Mutating a minibinder against a metal dependent phosphohydrolase

The starting design was an 80-residue helical minibinder, modelled with its second, third and fourth helices against a metal dependent phosphohydrolase from Cellvibrionales. The target sequence may be one domain of that protein. All structures and outcomes here come from computation, and no affinity was measured.

Target: MQHLAAKDIMKNGVLFAYEGWSIKYLGEFFRKHKITGAPVVASDHTLVGAVSVTDVFNFENADREHKLAKLKDYYQEAYALDFHAKDLENWSLSAEESCTVHQIMNPEVISVAPEVTVKEVCRTMVANGIHRVFVEKDGQVAGVISSSDILSLIAES

Starting design: MKNIEEFIKLLKEILKKLESFLPEILREKFYKNIKELKEGKNKDEIIRRLKKLADRAYFKYFEQTGDDDPRELLIKIYRP

Structure prediction before any mutation:
Amino acid sequence: MQHLAAKDIMKNGVLFAYEGWSIKYLGEFFRKHKITGAPVVASDHTLVGAVSVTDVFNFENADREHKLAKLKDYYQEAYALDFHAKDLENWSLSAEESCTVHQIMNPEVISVAPEVTVKEVCRTMVANGIHRVFVEKDGQVAGVISSSDILSLIAES
Amino acid sequence: MKNIEEFIKLLKEILKKLESFLPEILREKFYKNIKELKEGKNKDEIIRRLKKLADRAYFKYFEQTGDDDPRELLIKIYRP
């Protein structure tokens, strides 16, 4: 146990969310794959954050003014494009279809190197109050480790 | 950005395939930024905006079709 590294126990084939996805599509992705969270990558697969069903839920339950303000800020920041509230009505846009994962994701990525011990993985989970940690190599996601994975390993040893 | 002509060529390929998936206001901004880039305006800021617009077009296309074939073209834009 203490001599196993993160790379030895991690699950490969991690499902990614792309930061450019709409929030609507992210919700559909979570439902389709029956998952509650995912790492977020840029278009070049660089790991840029993490996102969960809670982030989607909080966005969906925000009031309309908050959603429109985030949309306006995004368009100004990303495209240098100013528009007014009535422009949004004319576009027939919804915030869930127009705002992206980037705007609701947690940009603070909790990850470990492939070589760290399982004990260090557990310490990372406890210190950050999380039950899932990503294994990152060269800026990209190599795998994921859940607390359930570690419990299963202990139960079978 | 070192090769503006190649970048614009890639953007035109993206527009040919994906522009109908952008809202009109973003399509207009896309064409306006390409024109400004050709005129030698602030290259770094315009290139950054064009990358974001191309990214938006790709993800709208992918979300509606499920087809990720254009992603390789998008990656080339991020790597110049």

Binder helix 2 lay against target Tyr75, Tyr79, Leu81 and Trp91. Helix 3 ran from target Tyr79 across to Trp21 and Tyr25, while helix 4 met the target loop carrying Ser43 and His45. Each candidate carried mutations in the binder and was compared with the parent sequence, the best design up to that point.

The first candidate was R71F, in helix 4, where the arginine hydrogen-bonded to target His45 and the backbone of Ser43. The mutation was predicted to be helpful and entered the parent sequence. Phe71 packed against target Tyr18, Ser43 and His45, suggesting that an aromatic ring suited this spot better than a flexible, charged chain. Elsewhere, binder Lys52 gained a salt bridge to target Glu19.

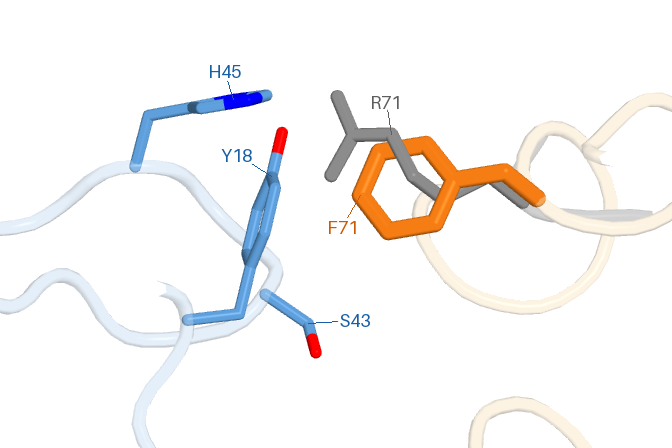
R71F beside target Tyr18, Ser43 and His45, with the old side chain gray, the new one orange and target residues blue. Here and below, any dashes link polar atoms that lie close in one sampled model; the description keeps to bonds found in a majority of the models.

K52R changed that helix 3 lysine, which also rested on target Ala78 and Tyr79. It was predicted to be harmless but no improvement, so the parent sequence stayed. Arg52 gave up the salt bridge and hydrogen-bonded to the backbone of target Glu77 and Ala78, apparently an even trade.

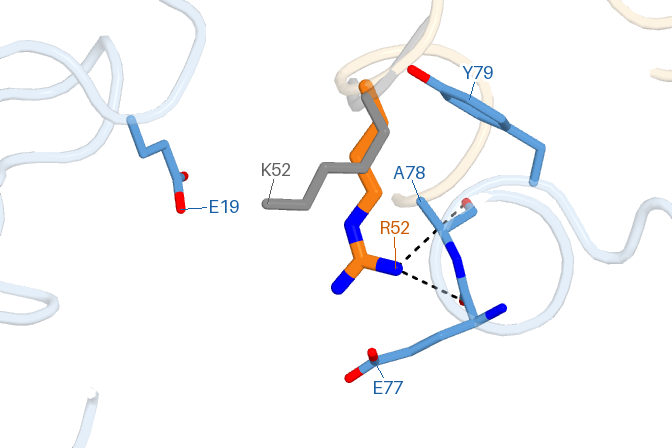
K52R with target Glu19, Glu77, Ala78 and Tyr79.

Next came K29E+D55E+E63L. In helix 2, Lys29 touched target Ala80 and Leu81; in helix 3, Asp55 hydrogen-bonded to target Ser43 and Glu63 to target Ser22. The combination was predicted to be very harmful, leaving no reliable model of the complex. Leucine cannot make the glutamate's hydrogen bonds, though any of the three mutations could have been responsible.

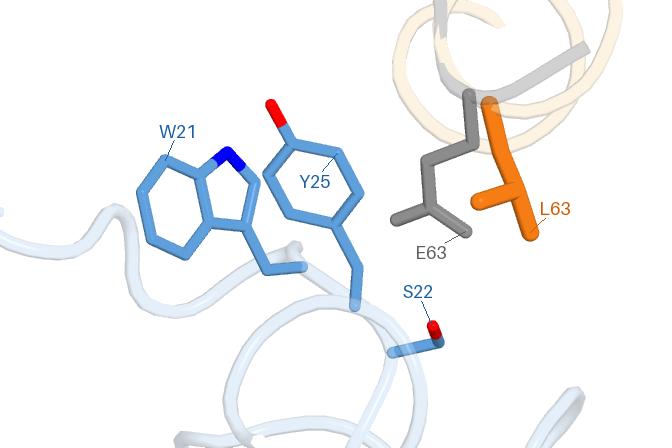
E63L laid onto the earlier design's pose, with target Trp21, Ser22 and Tyr25.

Y78K replaced a helix 4 tyrosine lying on target Ser43 and Asp44. This was predicted to be severely harmful, and the binder could no longer be placed with confidence. Although lysine might seem a natural partner for an aspartate, the loop probably needed the broad face of a ring.

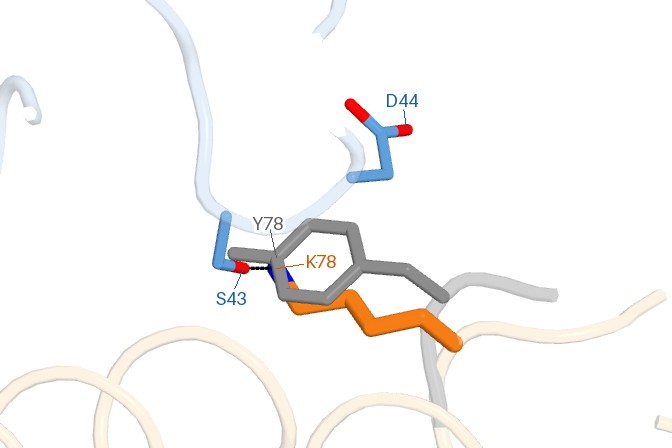
Y78K with target Ser43 and Asp44.

In helix 3, R48Y removed an arginine that hydrogen-bonded to the backbone of target Glu77. The prediction was that it would be helpful, and it was carried forward. Tyr48 packed on target Ala78, so covering a small nonpolar side chain may have been worth more than the hydrogen bond.

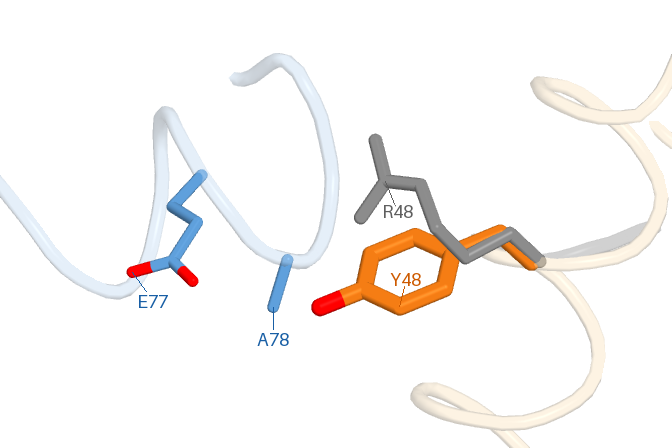
R48Y with target Glu77 and Ala78.

P23V+L26Q+R56K altered a loop proline resting on target Trp91, a helix 2 leucine against target Tyr75 and Tyr79, and a helix 3 arginine that only grazed target Tyr79, Glu97 and Ser98. Together they were predicted to be very harmful. No dependable binding arrangement emerged, and the individual effects could not be separated.

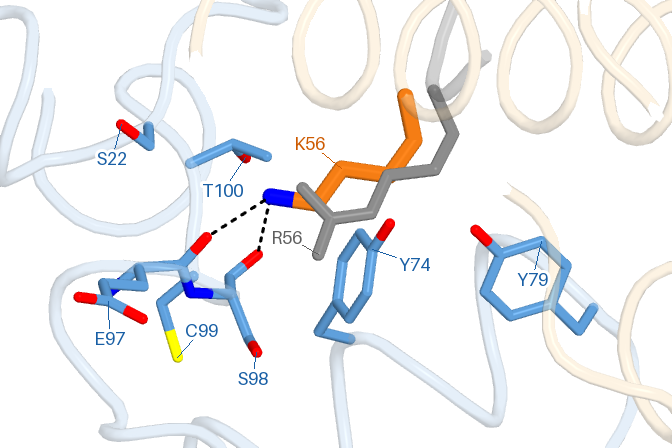
R56K with surrounding target residues, including Tyr74, Tyr79, Glu97 and Ser98.

Another candidate combined I25E+K29V+K52R+Y78W. Ile25 in helix 2 had packed on target Leu81 and Trp91, Lys29 on target Ala80 and Leu81, and Tyr78 on target Ser43 and Asp44, while Lys52 paired with target Glu19. The set was predicted to be helpful, and all four mutations joined the parent sequence.

Glu25 now lay against target Phe83 and Trp91, Val29 against Leu81, and Trp78 extended its coverage to Ala42. Arg52 hydrogen-bonded to target Tyr74 and His102, and the unchanged binder Arg56 bonded to target Tyr75. Since K52R alone had made no difference, the gain probably depended on the other mutations or on their combination with it.

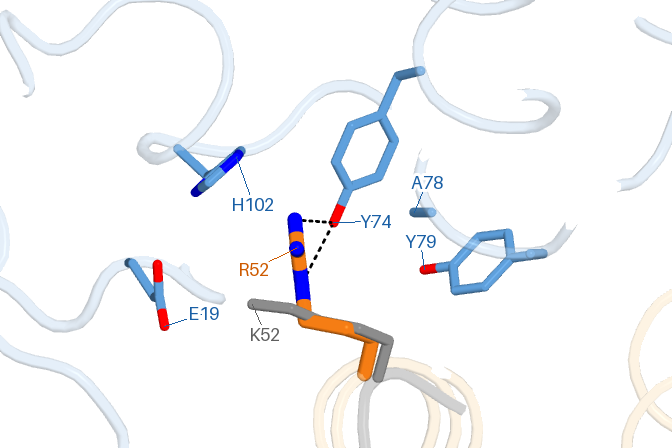
K52R with target Glu19, Tyr74, Ala78, Tyr79 and His102.

D55Q addressed the aspartate that hydrogen-bonded to target Ser43 while sitting near the like charge of target Glu19. Removing the charge was predicted to be highly harmful, with no trustworthy placement of the binder. Glutamine, like the glutamate tried earlier, is longer than aspartate, so a short reach to the serine may have mattered more than relief of repulsion.

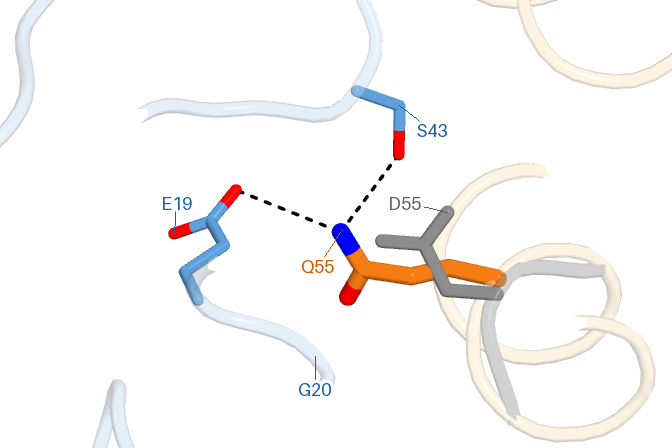
D55Q with target Glu19, Gly20 and Ser43.

P23N changed only the loop proline that sat on target Trp91. It was predicted to be very harmful. Asn23 found no stable partner, binder Leu26 lost target Tyr75, and binder Arg52 lost target Tyr74. Proline both packs well on aromatic rings and stiffens a backbone, so it may have helped position helix 2.

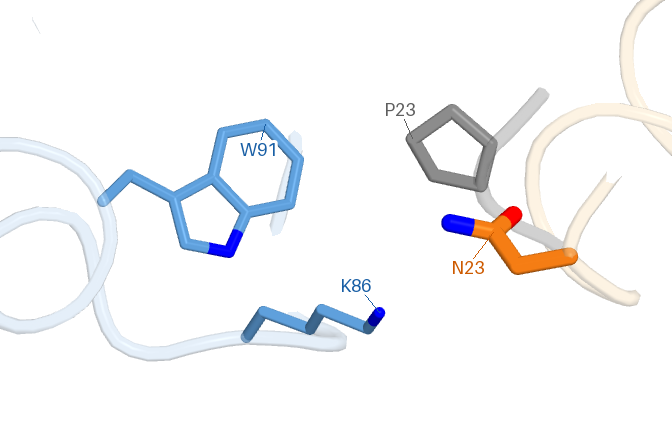
P23N with target Lys86 and Trp91.

With K60Q, the residue replaced was a helix 3 lysine in faint contact with target Leu93 and Glu97. The candidate was predicted to be harmful. Gln60 touched the same residues just as lightly, so local contacts explain little, although attraction to the glutamate may have been lost. Farther off, binder Arg52 left target Tyr74 and binder Trp78 left target Ala42.

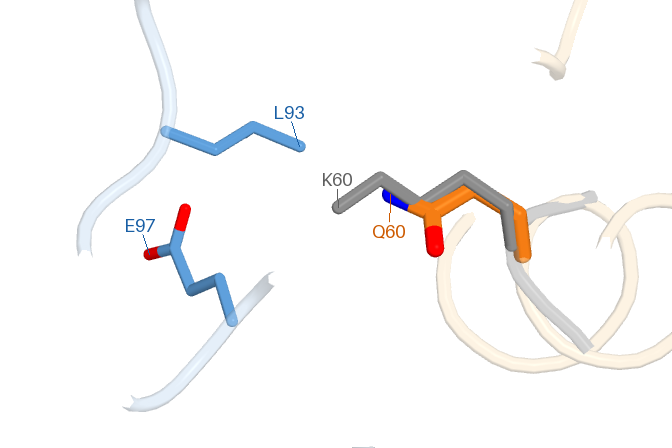
K60Q with target Leu93 and Glu97.

R27I+N42E+I75Y involved two residues without stable target contacts, in helix 2 and a loop, and a helix 4 isoleucine that brushed target Ser43 and His45. These mutations were predicted to be helpful and were kept. Tyr75 packed on target Asp44 and His45, while Ile27 and Glu42 remained without steady partners. The new ring was the most evident explanation, though it was not added on its own.

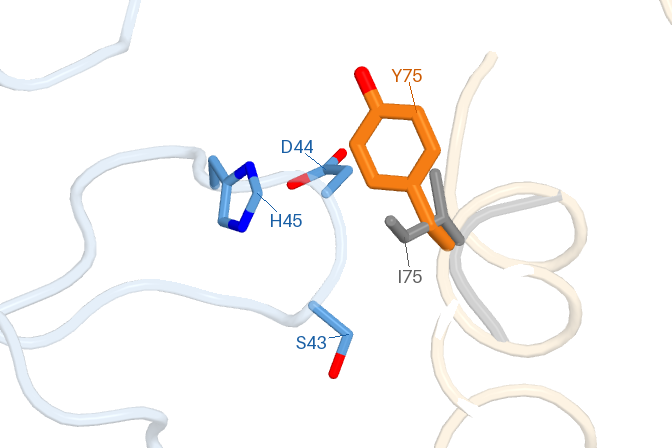
I75Y with target Ser43, Asp44 and His45.

L26D put a charge in place of the leucine against target Tyr75 and Tyr79. The model predicted it to be harmless, without a gain, and it was not adopted. Asp26 still packed on target Tyr79 and also hydrogen-bonded to it. Tyrosine offers a hydroxyl as well as a ring, which may explain why either side chain served.

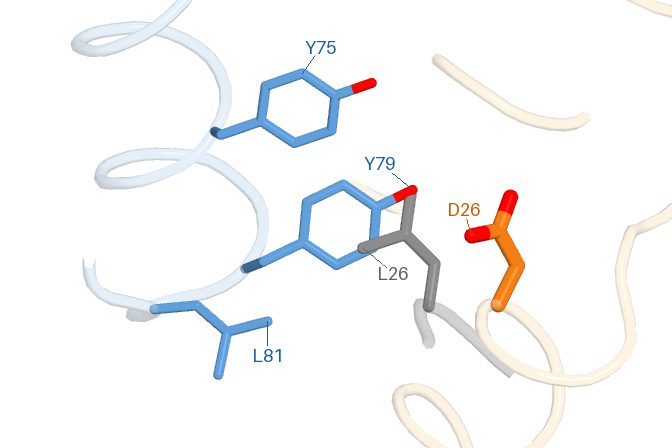
L26D with target Tyr75, Tyr79 and Leu81.

In V29M+L74Q+Y75N, the valine had touched target Leu81, the helix 4 leucine target Ser43, and the tyrosine target Asp44 and His45. This trio was predicted to be strongly harmful, and the modelled complex became unreliable. Placing polar amides on helix 4 plausibly weakened its packing, but the methionine could also have contributed.

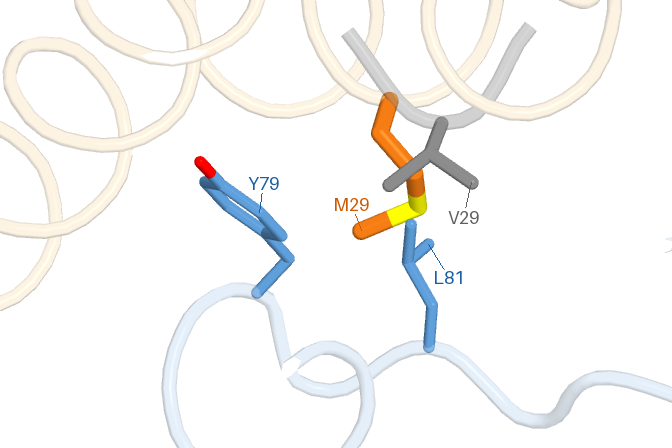
V29M with target Tyr79 and Leu81.

F62L shrank a helix 3 residue that packed on target Tyr25. It was predicted to be harmless, and the parent sequence was unchanged. Leu62 only skimmed target Trp21 and Tyr25, while binder Phe71 picked up target His45. Close ring packing at position 62 therefore seemed dispensable.

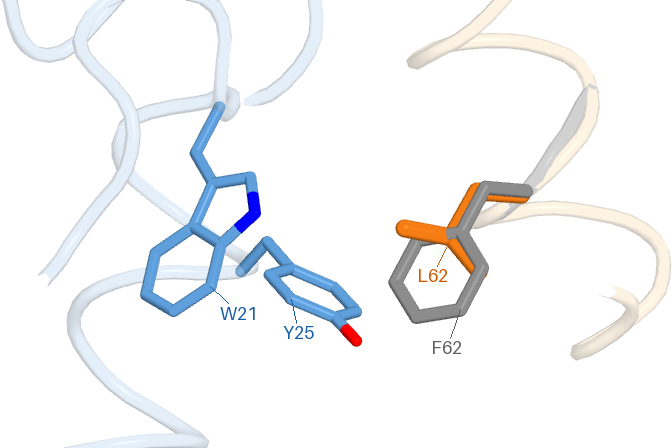
F62L with target Trp21 and Tyr25.

L53I exchanged a helix 3 leucine on target Tyr79 for its isomer. Predicted to be helpful, it became part of the parent sequence. Ile53 kept the same partner, binder Arg52 gained packing on that tyrosine, and binder Lys60 hydrogen-bonded to the backbone of target Glu97. The different branching may have subtly reseated the helix.

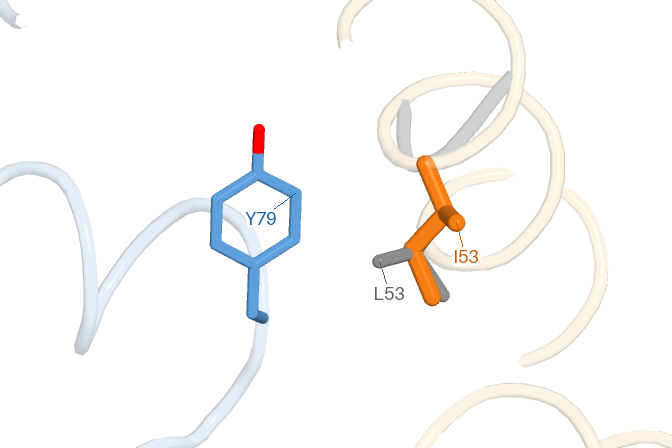
L53I with target Tyr79.

The candidate R49Q+D55F+F71L+P80Y replaced a helix 3 arginine on target Tyr79 and Ala80, the aspartate bonded to target Ser43, the phenylalanine on target Tyr18 and Ser43, and a terminal proline just reaching target Asp44. It was predicted to be very harmful, yielding no credible complex. That fitted the earlier sensitivity of Asp55, without singling it out.

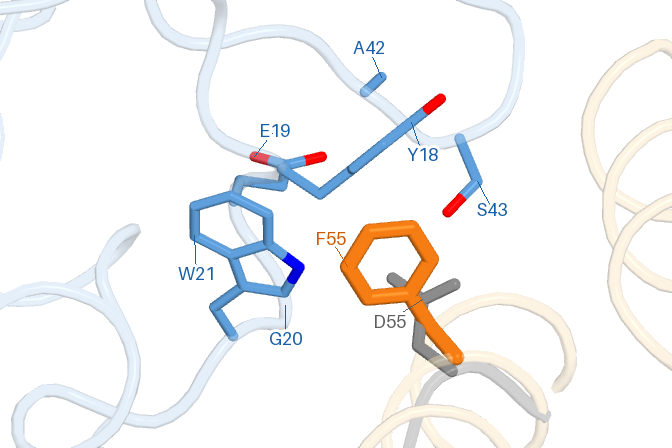
D55F laid onto the earlier design's pose, with target residues including Tyr18, Glu19, Trp21 and Ser43.

Y75M substituted methionine for the binder tyrosine covering target Asp44 and His45. The effect was predicted to be severely harmful. Met75 made only glancing contact with target Ser43 and His45, much as the original isoleucine had. This supported the idea that a flat ring fitted the loop better than a chain did.

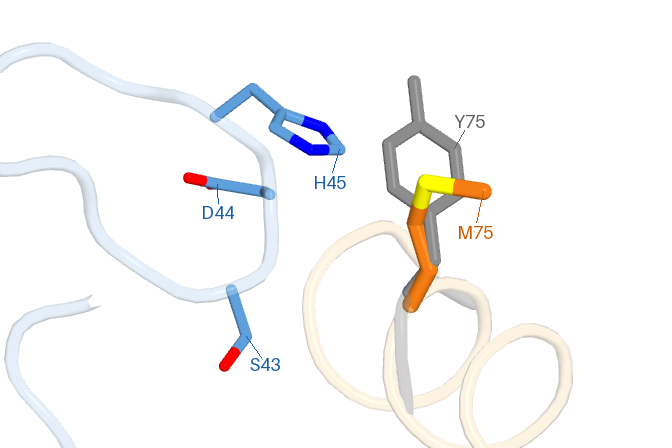
Y75M with target Ser43, Asp44 and His45.

R49N shortened the arginine that lay along target Tyr79 and Ala80. This mutation was predicted to be harmful. Asn49 scarcely reached target Ala78 and Tyr79, binder Arg52 lost a salt bridge with target Glu77, and binder Arg56 lost its bond to target Tyr75. The long side chain had probably helped hold this stretch of helix in place.

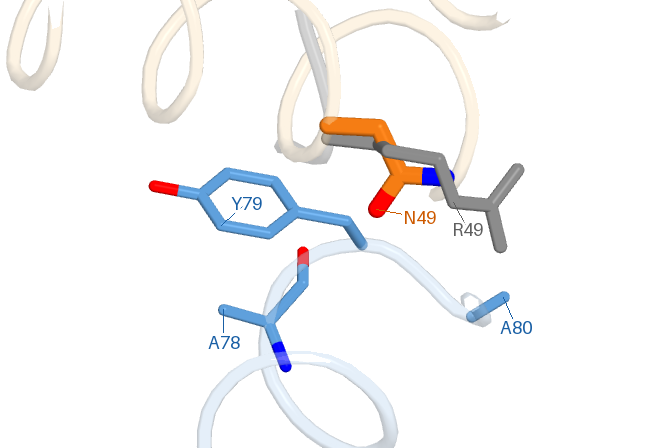
R49N with target Ala78, Tyr79 and Ala80.

I53L+R56T+F62N+E63W changed four helix 3 residues: Ile53 on target Tyr79, Arg56 bonded to target Tyr75, Phe62 on target Tyr25 and Glu63 bonded to target Ser22. The result was predicted to be very harmful, with no convincing docked structure. Losing the hydrogen bonds of Arg56 and Glu63 was a plausible cause, but neither was ever mutated alone.

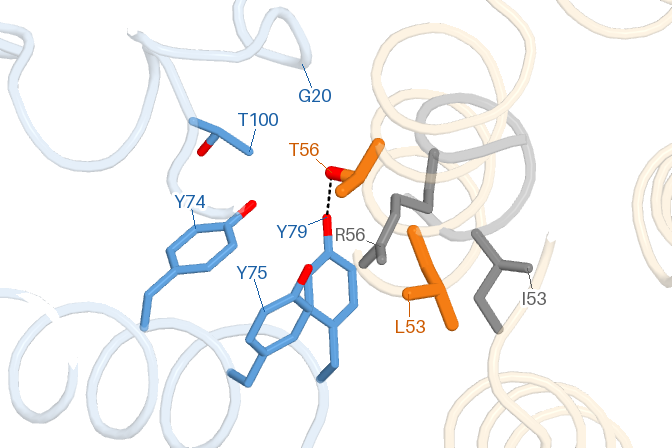
R56T and I53L with target residues including Tyr74, Tyr75 and Tyr79.

The best design was therefore the parent sequence established by L53I, carrying I25E+R27I+K29V+N42E+R48Y+K52R+L53I+R71F+I75Y+Y78W. It was predicted to be far better than the starting design, and its interface was modelled with confidence.

Final design: MKNIEEFIKLLKEILKKLESFLPEELIEVFYKNIKELKEGKEKDEIIYRLKRIADRAYFKYFEQTGDDDPFELLYKIWRP

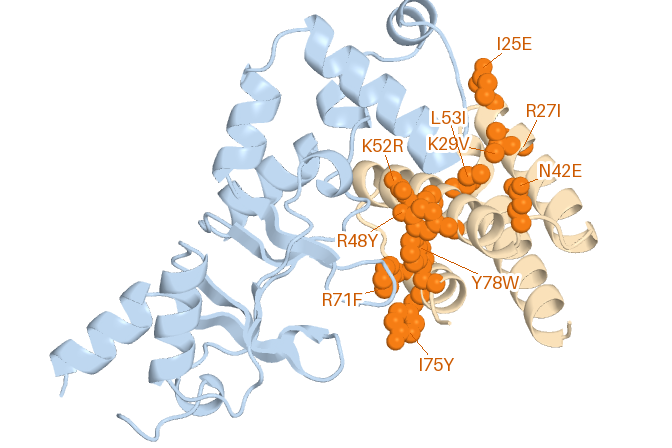
The final complex, with the target pale blue, the binder pale orange and side chains that differ from the start as orange spheres.

For this target, the predictions favored aromatic side chains at binder positions 71, 75 and 78, covering target Tyr18 and the loop from Ala42 to His45. Around target Ala78 and Tyr79, they favored tyrosine at 48, a long arginine at 49 and isoleucine at 53. They also favored keeping Pro23, the short Asp55 beside target Ser43, and Lys60 near target Glu97. Binder Arg52, Arg56, Phe59 and Glu63 completed the modelled interface, though their separate value was less certain, while position 26 tolerated aspartate and position 62 leucine. The changes to avoid, by these predictions, were flexible chains in place of the rings at 75 and 78, longer residues at 55, asparagine at 23 or 49, and loss of the positive charge at 60.